Client: The target is an AAA family ATPase from Prevotella: MKRKIYQQLLKWKENKDRKPLMLLGARQVGKTWIMQHFGEREYNKVAYVNCDDEPRMKQLFDLDYDINRILMTLQAITGVKVTPGDTLIILDEIQEIPRGLHSLKYFCEKAPEYHLTSSSCHPKIFVKEFSYF

The starting minibinder is: MKKYIEIGIEIDGQPIYIPRLDKSSDIDKKMKELLNFMKPFILASEVKSLEKEIEEIKERAKKILNQ

Here is the predicted structure of the unmutated complex.
């Protein structure tokens, strides 16, 4: 399990069209550890945030998706300077931030040079029926 | 009686994407849109698992709209 995910992370890092990555699943303990381990081995710096435990993340995307503001906030929270290609950003439990998942789209479009991994609980895909007389 | 459905992705009660469907002919298109929203950000192995889940929900949605 861990060895397989690590190899997928390596392929992700080397992909020229790399996009922000979100690891899915229940609270299986391996995800936080493997992202941090991967970051420590493959990058010079790791900027890690557990979104469940960091109050400053709760409003991060309330105003906008300004990448510079978001990066400055992450640097303040982690104490780590975030540099493209040099630093891995890890947003653990990203579902705990309002609009956190939508922010991946904006990182993909506006700041693809930044390497970002995240984790989330498994998404619920739903069908709701409506009937009218 | 008229029937309409909503299909979407929800994490922890927060809807991320909700395509509304009132025609069974739109189901395949909207399910593809749902997959394409998630696909760029997850591992290839997770894409395959998500595709299977989406296919199951697609069949259930068709049953609802067609009886």
């Amino acid at each position: 399990m861990k060895r397989k995910i690590y190899q997928q992370l390596l392929k992700w890092k080397e992909n020229k069209d790399r996009k922000p990555l979100m690891l899915l699943g229940a609270r299986q303990v391996g995800k936080t550890w493997i992202m941090q381990h991967f970051g420590e081995r493959e990058y010079n710096k790791v900027a890690y945030v557990n979104c469940d435990d960091e109050p400053r993340m709760k409003q991060l995307f309330d105003l906008d998706y300004d990448i510079n503001r978001i990066l400055m906030t992450l640097q303040a929270i982690t104490g780590v300077k975030v540099t493209p290609g040099d630093t891995l950003i890890i947003l653990d439990e990203i579902q705990e931030i309002p609009r956190g998942l939508h922010s991946l789209k904006y990182f993909c479009e506006k700041a693809p040079e930044y390497h970002l991994t995240s984790s989330s609980c498994h998404p619920k895909i739903f069908v709701k029926e409506f009937s009218y007389f | 009686m008229k029937k309409y459905i909503e299909i979407g992705i929800e994490i922890d009660g927060q809807p991320i994407y909700i395509p509304r469907l009132d025609k069974s002919s739109d189901i395949d298109k909207k399910m593809k849109e749902l997959l394409n929203f998630m696909k760029p950000f997850i591992l290839a192995s997770e894409v395959k698992s998500l595709e299977k889940e989406i296919e199951e929900i697609k069949e259930r949605a068709k049953k609802i709209l067609n009886q």

Consultant: All structures and binding outcomes here are computed predictions, and none comes from an assay.

Client: The first candidate changes the binder's M to L at position 38 and R to M at position 60. What happens?

Consultant: Affinity is expected to stay about the same, so the start remains the working design. In the first helix, L38 rests against the target's P123, which methionine only grazes. In the second helix, residue 60 hardly reaches target V127 with either side chain.

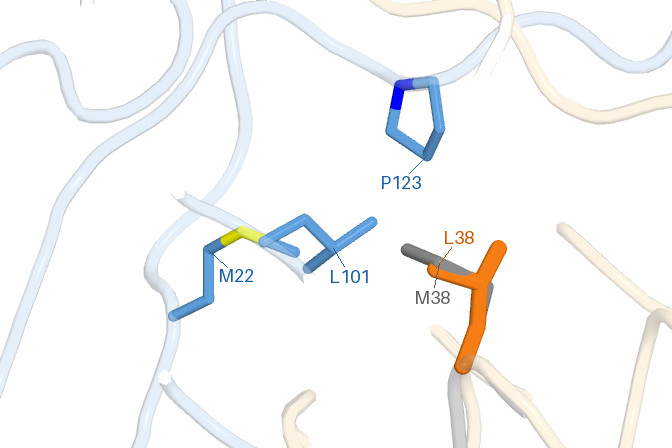
M to L at binder position 38, with the old side chain gray, the new one orange, and target M22, L101 and P123 blue. Only one of the repeated predictions is pictured each time, with dashes for its possible hydrogen bonds; only those that persist from model to model count as bonds in the text.

Client: What about L to W at position 50 and I to Y at position 57?

Consultant: Predicted affinity hardly moves, and neither is kept. Both aromatics preserve the second helix's contacts with target I125 and V127, and W50 also reaches target P123. This surface seems to accept larger side chains without rewarding them.

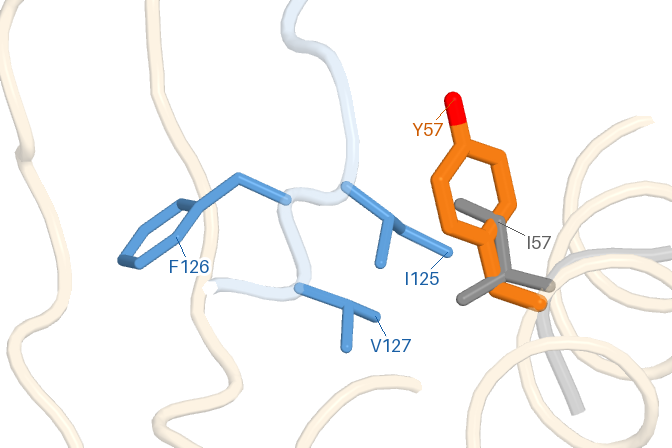
I to Y at position 57, beside target I125, F126 and V127.

Client: And E to D at position 6, G to L at position 8, P to D at position 40 and E to W at position 53?

Consultant: That set is expected to reduce affinity greatly, and the binder cannot be placed reliably. In the working design, E6 and G8 of the first strand form backbone hydrogen bonds with target K128 and F126, while P40 touches target K19 and E53 bonds to target H122. Disturbed strand pairing is plausible, but no single mutation can be blamed.

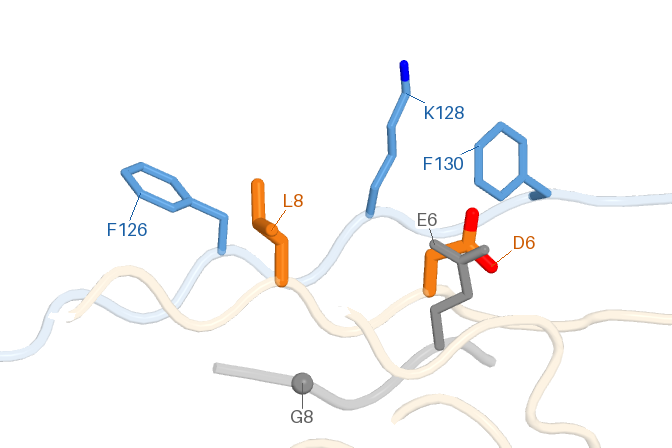
E to D at position 6 and G to L at position 8, with target F126, K128 and F130.

Client: How do E to N at position 10 and I to A at position 42 fare?

Consultant: They are also expected to reduce affinity sharply, with no dependable bound structure. E10 pairs with the backbone of target K124 and lies against F126, and the loop residue I42 covers target L24. The shorter replacements may give up packing at both places.

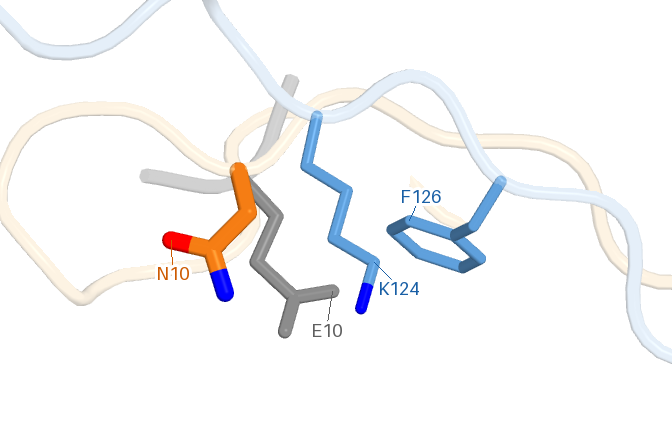
E to N at position 10, near target K124 and F126.

Client: What follows from E to Q at position 6 and L to F at position 34?

Consultant: No real change in affinity is expected, so the working design stands. Q6 keeps the backbone bond to target K128 and the contact with F130, suggesting the charge is dispensable. In the first helix, residue 34 trades target I125 for P123.

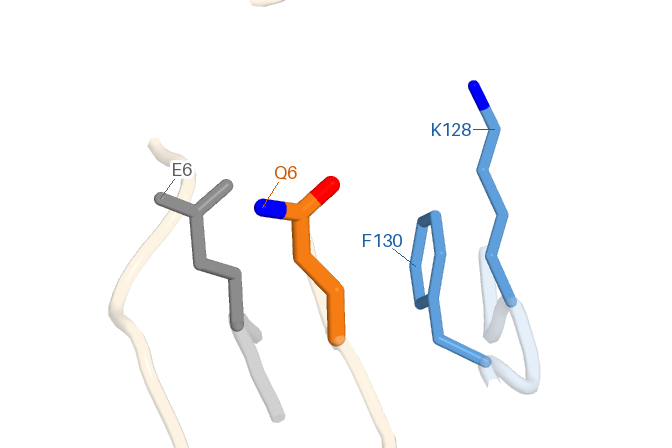
E to Q at position 6, with target K128 and F130.

Client: What about I to V at both position 7 and position 57?

Consultant: This pair is expected to enhance affinity and enters the working design. Strand residue 7 still only skims target F126 and V127, while V57 keeps target I125 but lets go of V127. Binder K23 gains target Y132, and binder E53 moves its hydrogen bond from target H122 to the I125 backbone. Smaller side chains may let the helix settle differently, though the contacts give no clear reason.

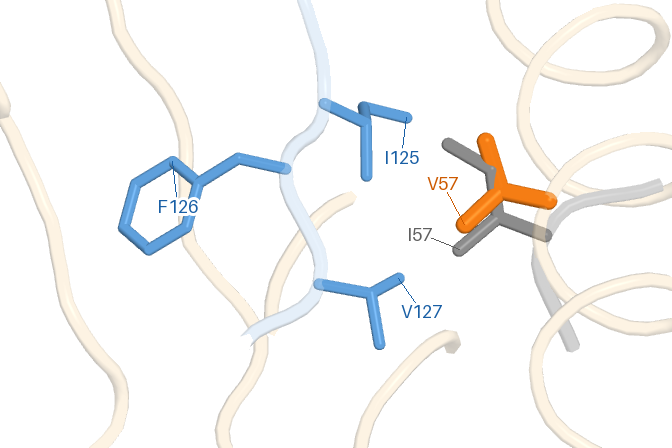
I to V at position 57, beside target I125, F126 and V127.

Client: And E to T at position 10 with I to V at position 54?

Consultant: The candidate is expected to reduce affinity severely, and its placement is uncertain. E10 lies against target K124 and F126, and I54 against target I125. Shortening both may loosen the grip of strand and helix on the same stretch of target.

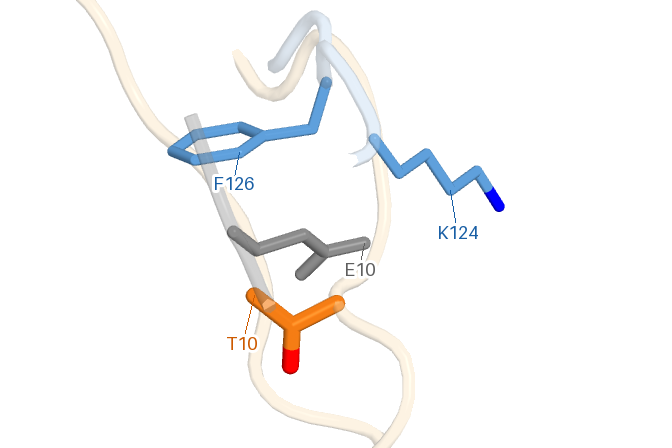
E to T at position 10, overlaid on the earlier design's pose, with target K124 and F126.

Client: What do D to N at position 12 and F to Y at position 37 do?

Consultant: They are expected to enhance affinity, and both carry forward. The loop residue D12 sits near the target's E96, acid beside acid, whereas neutral N12 rests against target Q95. In the first helix, Y37 touches target L101 less than phenylalanine does. Relief of charge repulsion is a reasonable inference, although the two mutations are not separated.

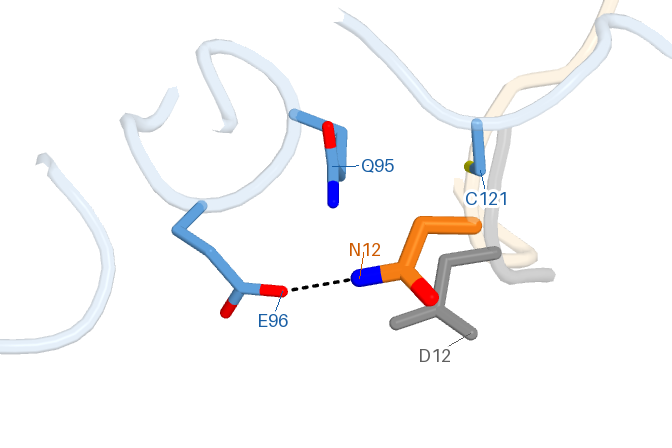
D to N at position 12, near target Q95, E96 and C121.

Client: How about I to L at position 11 and L to K at position 34?

Consultant: Together they are expected to reduce affinity by a wide margin. L11 keeps target P123 but exchanges Q95 for L101, and K34 loses leucine's faint touch on target I125. Binder I16 and M38 also leave target L101. Altered branching or the new charge may unsettle this hydrophobic cluster.

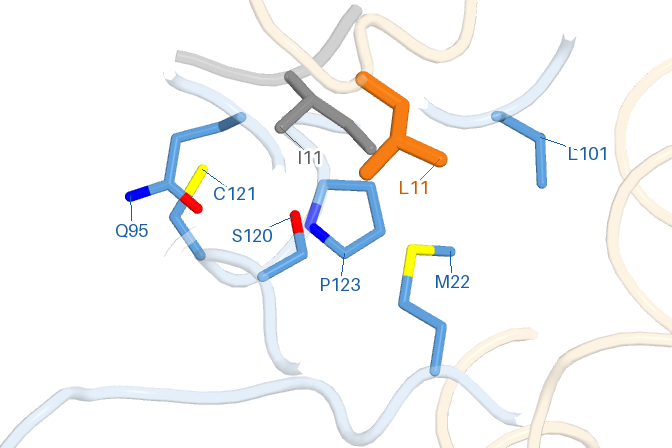
I to L at position 11, among target Q95, L101 and P123.

Client: And E to Q at position 6 with L to Q at position 43?

Consultant: This one is expected to reduce affinity. The loop residue L43 nestles among target Q8, L21 and L23. Glutamine keeps only L23 of these and bonds to the backbone of target L24, while binder E46 loses its own bond there. Since Q6 appears tolerated in an earlier candidate, lost nonpolar packing at position 43 is the likelier cause.

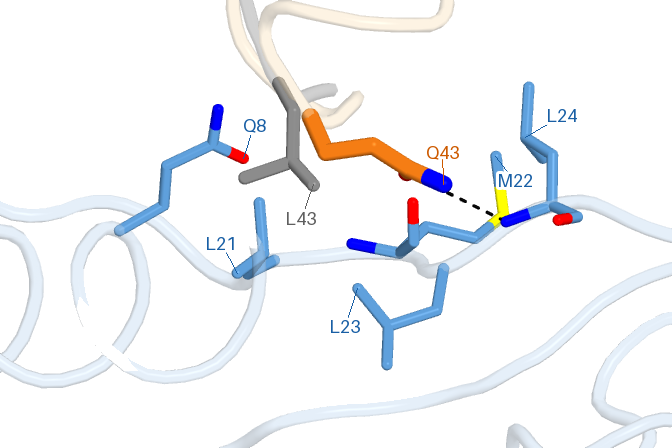
L to Q at position 43, with target Q8, L21, L23 and L24.

Client: What comes of L to V at position 34 and E to G at position 46?

Consultant: They are expected to reduce affinity as well. V34, like leucine, only brushes target I125. At the start of the second helix, G46 gives up both the packing and the hydrogen bond with target L24. Glycine's flexibility may also weaken the helix.

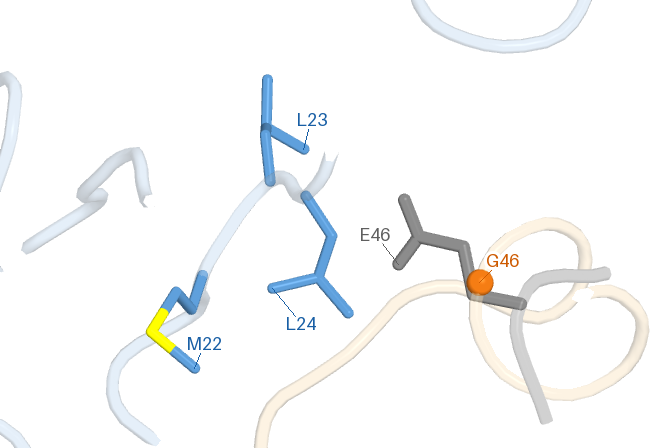
E to G at position 46, beside target M22, L23 and L24.

Client: Next come I to V at position 5, S to E at position 45, E to D at position 46 and R to I at position 60.

Consultant: The combination is expected to enhance affinity and becomes the working design. E45 forms a hydrogen bond with target Q8, which serine scarcely reaches. V5 and I60 both maintain contact with target V127, a natural partner for nonpolar side chains. D46 still leans on target L24 but loses the bond to its backbone. The credit cannot be divided among the four.

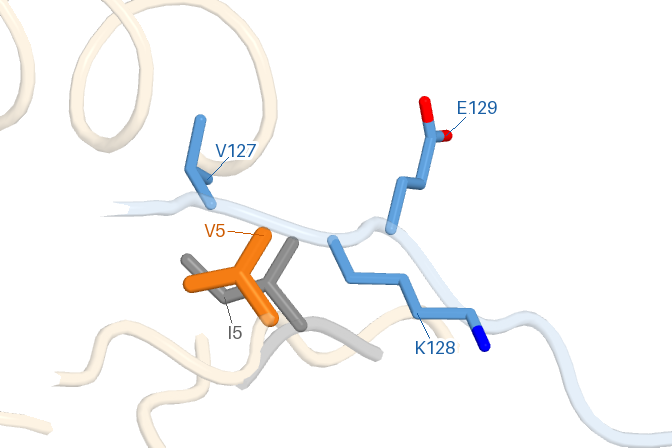
I to V at position 5, with target V127, K128 and E129.

Client: What about Y to M at position 4 and E to I at position 6?

Consultant: Affinity is expected to hold level, and neither is adopted. Both strand residues keep their backbone bonds, to target F130 and K128 respectively, and between them still cover target F130 and Y132. Those rings seem to accept several kinds of sizeable side chain.

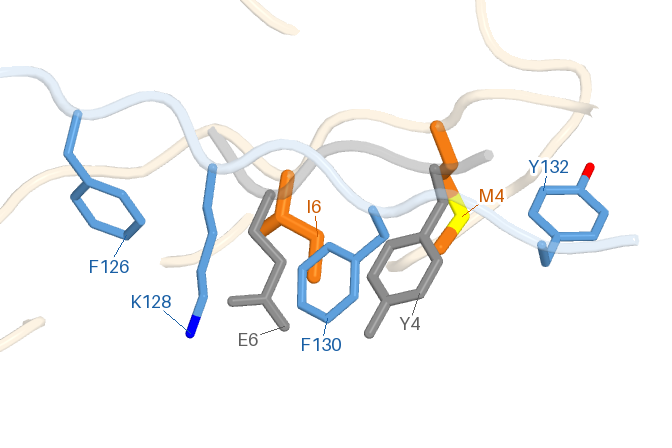
Y to M at position 4 and E to I at position 6, with target K128, F130 and Y132.

Client: And I to L at position 16 with L to S at position 34?

Consultant: These are expected to reduce affinity steeply, leaving no trustworthy pose. I16, in the second strand, sits against target L101. L34 has little target contact, so any harm from serine may come through the binder's own fold.

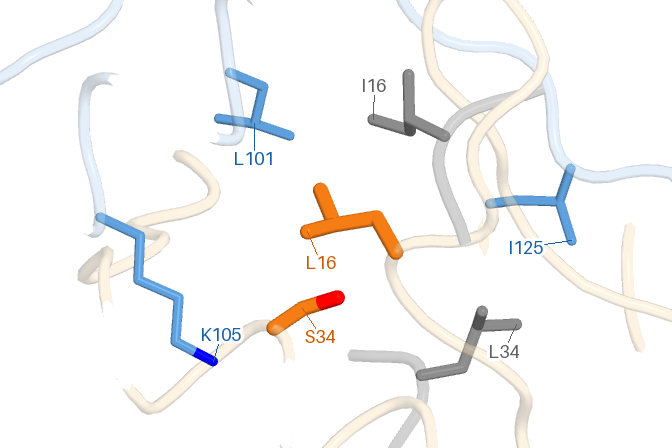
I to L at position 16 and L to S at position 34, overlaid on the earlier design's pose, with target L101, K105 and I125.

Client: How do Y to L at position 4 and I to H at position 11 compare?

Consultant: The pair is expected to reduce affinity. L4 keeps its backbone bond to target F130 but no longer packs against that residue. H11 retains target Q95 and P123 and adds hydrogen bonds to S120 and the C121 backbone. Those bonds may not repay the lost packing or the cost of burying a polar ring.

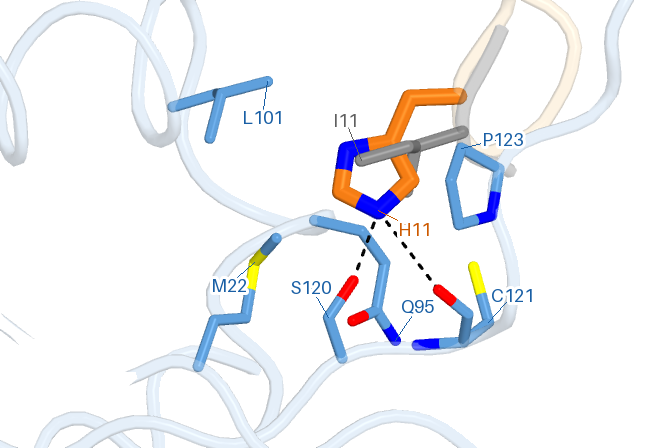
I to H at position 11, among target Q95, S120, C121 and P123.

Client: What of V to Y at position 5 and L to Y at position 43?

Consultant: The two tyrosines are expected to reduce affinity greatly. Residue 5 moves from target V127 to E129. Y43 gains target I5 and a backbone bond with M22, but loses L21. Binder L50 and I54 also come off target I125, so the added bulk may displace the second helix.

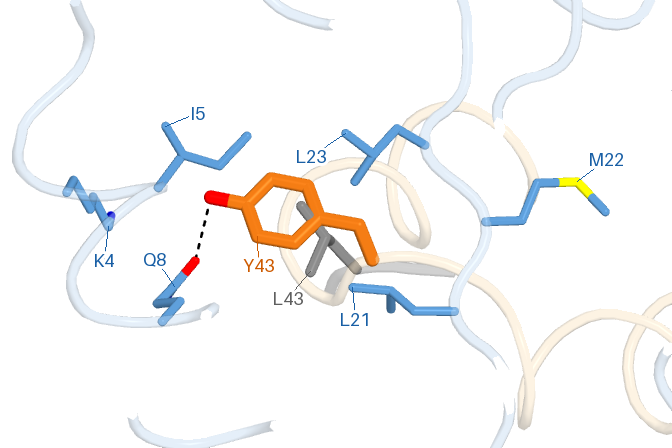
L to Y at position 43, with target I5, Q8, L21, M22 and L23.

Client: And E to L at position 10 with P to H at position 19?

Consultant: This candidate is expected to enhance affinity, and both mutations are kept. L10 preserves the backbone bond with target K124, though it loses glutamate's packing against K124 and F126. Residue 19, in the second strand, has no stable target contact either way, and binder E53 gains target K124. The contacts explain little. Leucine's suitability for strands or the removal of a strand proline may help the fold.

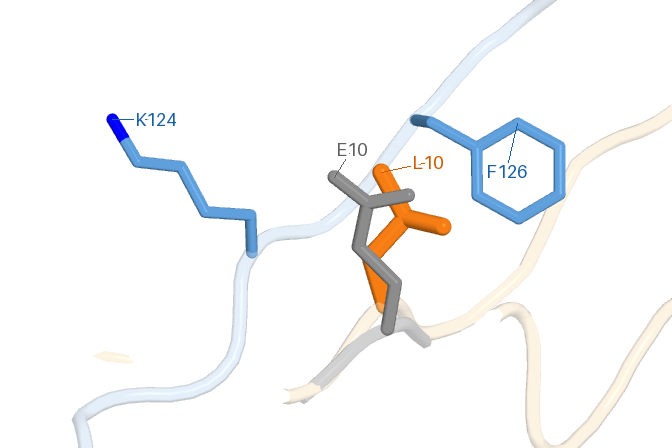
E to L at position 10, near target K124 and F126.

Client: What happens with M to K at position 38 and E to Q at position 53?

Consultant: They are expected to reduce affinity heavily. Q53 reproduces glutamate's contacts with target K124 and I125, but K38 abandons target P123, and binder Y37 and F41 lose target K105. That points tentatively to lysine, a charge where methionine supplies nonpolar packing.

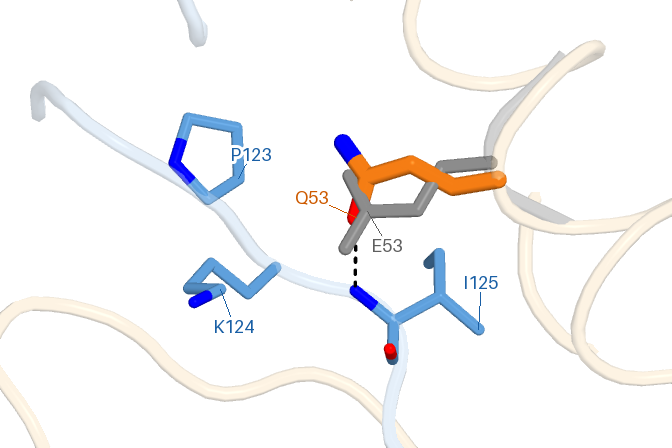
E to Q at position 53, with the old binder overlaid on the new pose beside target P123, K124 and I125.

Client: And Y to N at position 4 with V to E at position 5?

Consultant: That is expected to reduce affinity drastically. Y4 holds target F130 and Y132, and V5 holds target V127, but neither replacement makes a lasting contact. The binder shifts, its K2 losing the backbone bond to target Y132 and its K3 the salt bridge to target E129. Strand pairing here probably needs hydrophobic support.

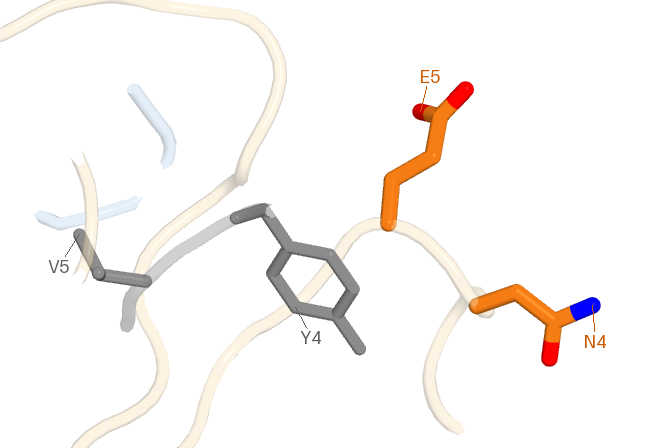
Y to N at position 4 and V to E at position 5, with the old binder overlaid on the new pose.

Client: Which design is best overall?

Consultant: It is the working design that gains L10 and H19, whose accumulated mutations are expected to enhance affinity greatly over the start: MKKYVEVGILINGQPIYIHRLDKSSDIDKKMKELLNYMKPFILAEDVKSLEKEIEEVKEIAKKILNQ

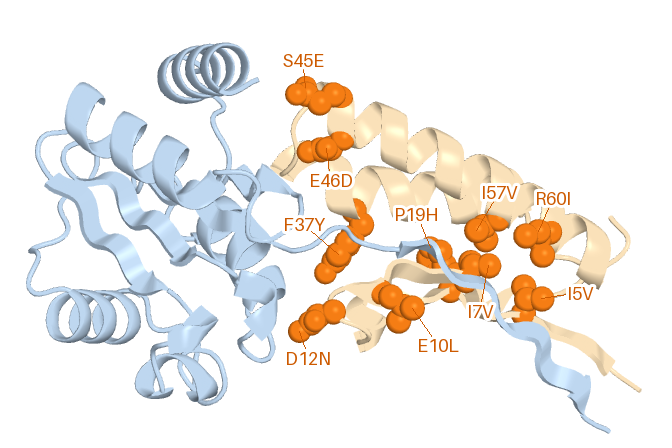
The final complex, with the target pale blue, the binder pale orange and side chains that differ from the start as orange spheres.

Client: What does this target want from a binder?

Consultant: The predictions favor a strand whose positions 2, 4, 6, 8 and 10 pair with the target backbone from Y132 to K124. That interface is modelled with confidence, supported by tyrosine or methionine at binder position 4, a compact aliphatic residue at 5 and isoleucine at 11. Position 6 is more permissive, and a neutral residue at 12 appears to suit nearby target E96.

Around the strand, they favor nonpolar packing: binder I16 on target L101, M38 on target P123, F41 through L43 along target K19 to L24, and L50, I54, V57 and I60 over target I125 and V127. Binder E45 and D46 add contacts with target Q8 and L24.

They disfavor candidates with polar replacements at binder positions 4 and 5, lysine at 34 or 38, glutamine or tyrosine at 43, or glycine at 46, although each of these comes with another mutation. Extra bulk or new hydrogen bonds do not reliably improve predicted affinity when existing packing is lost.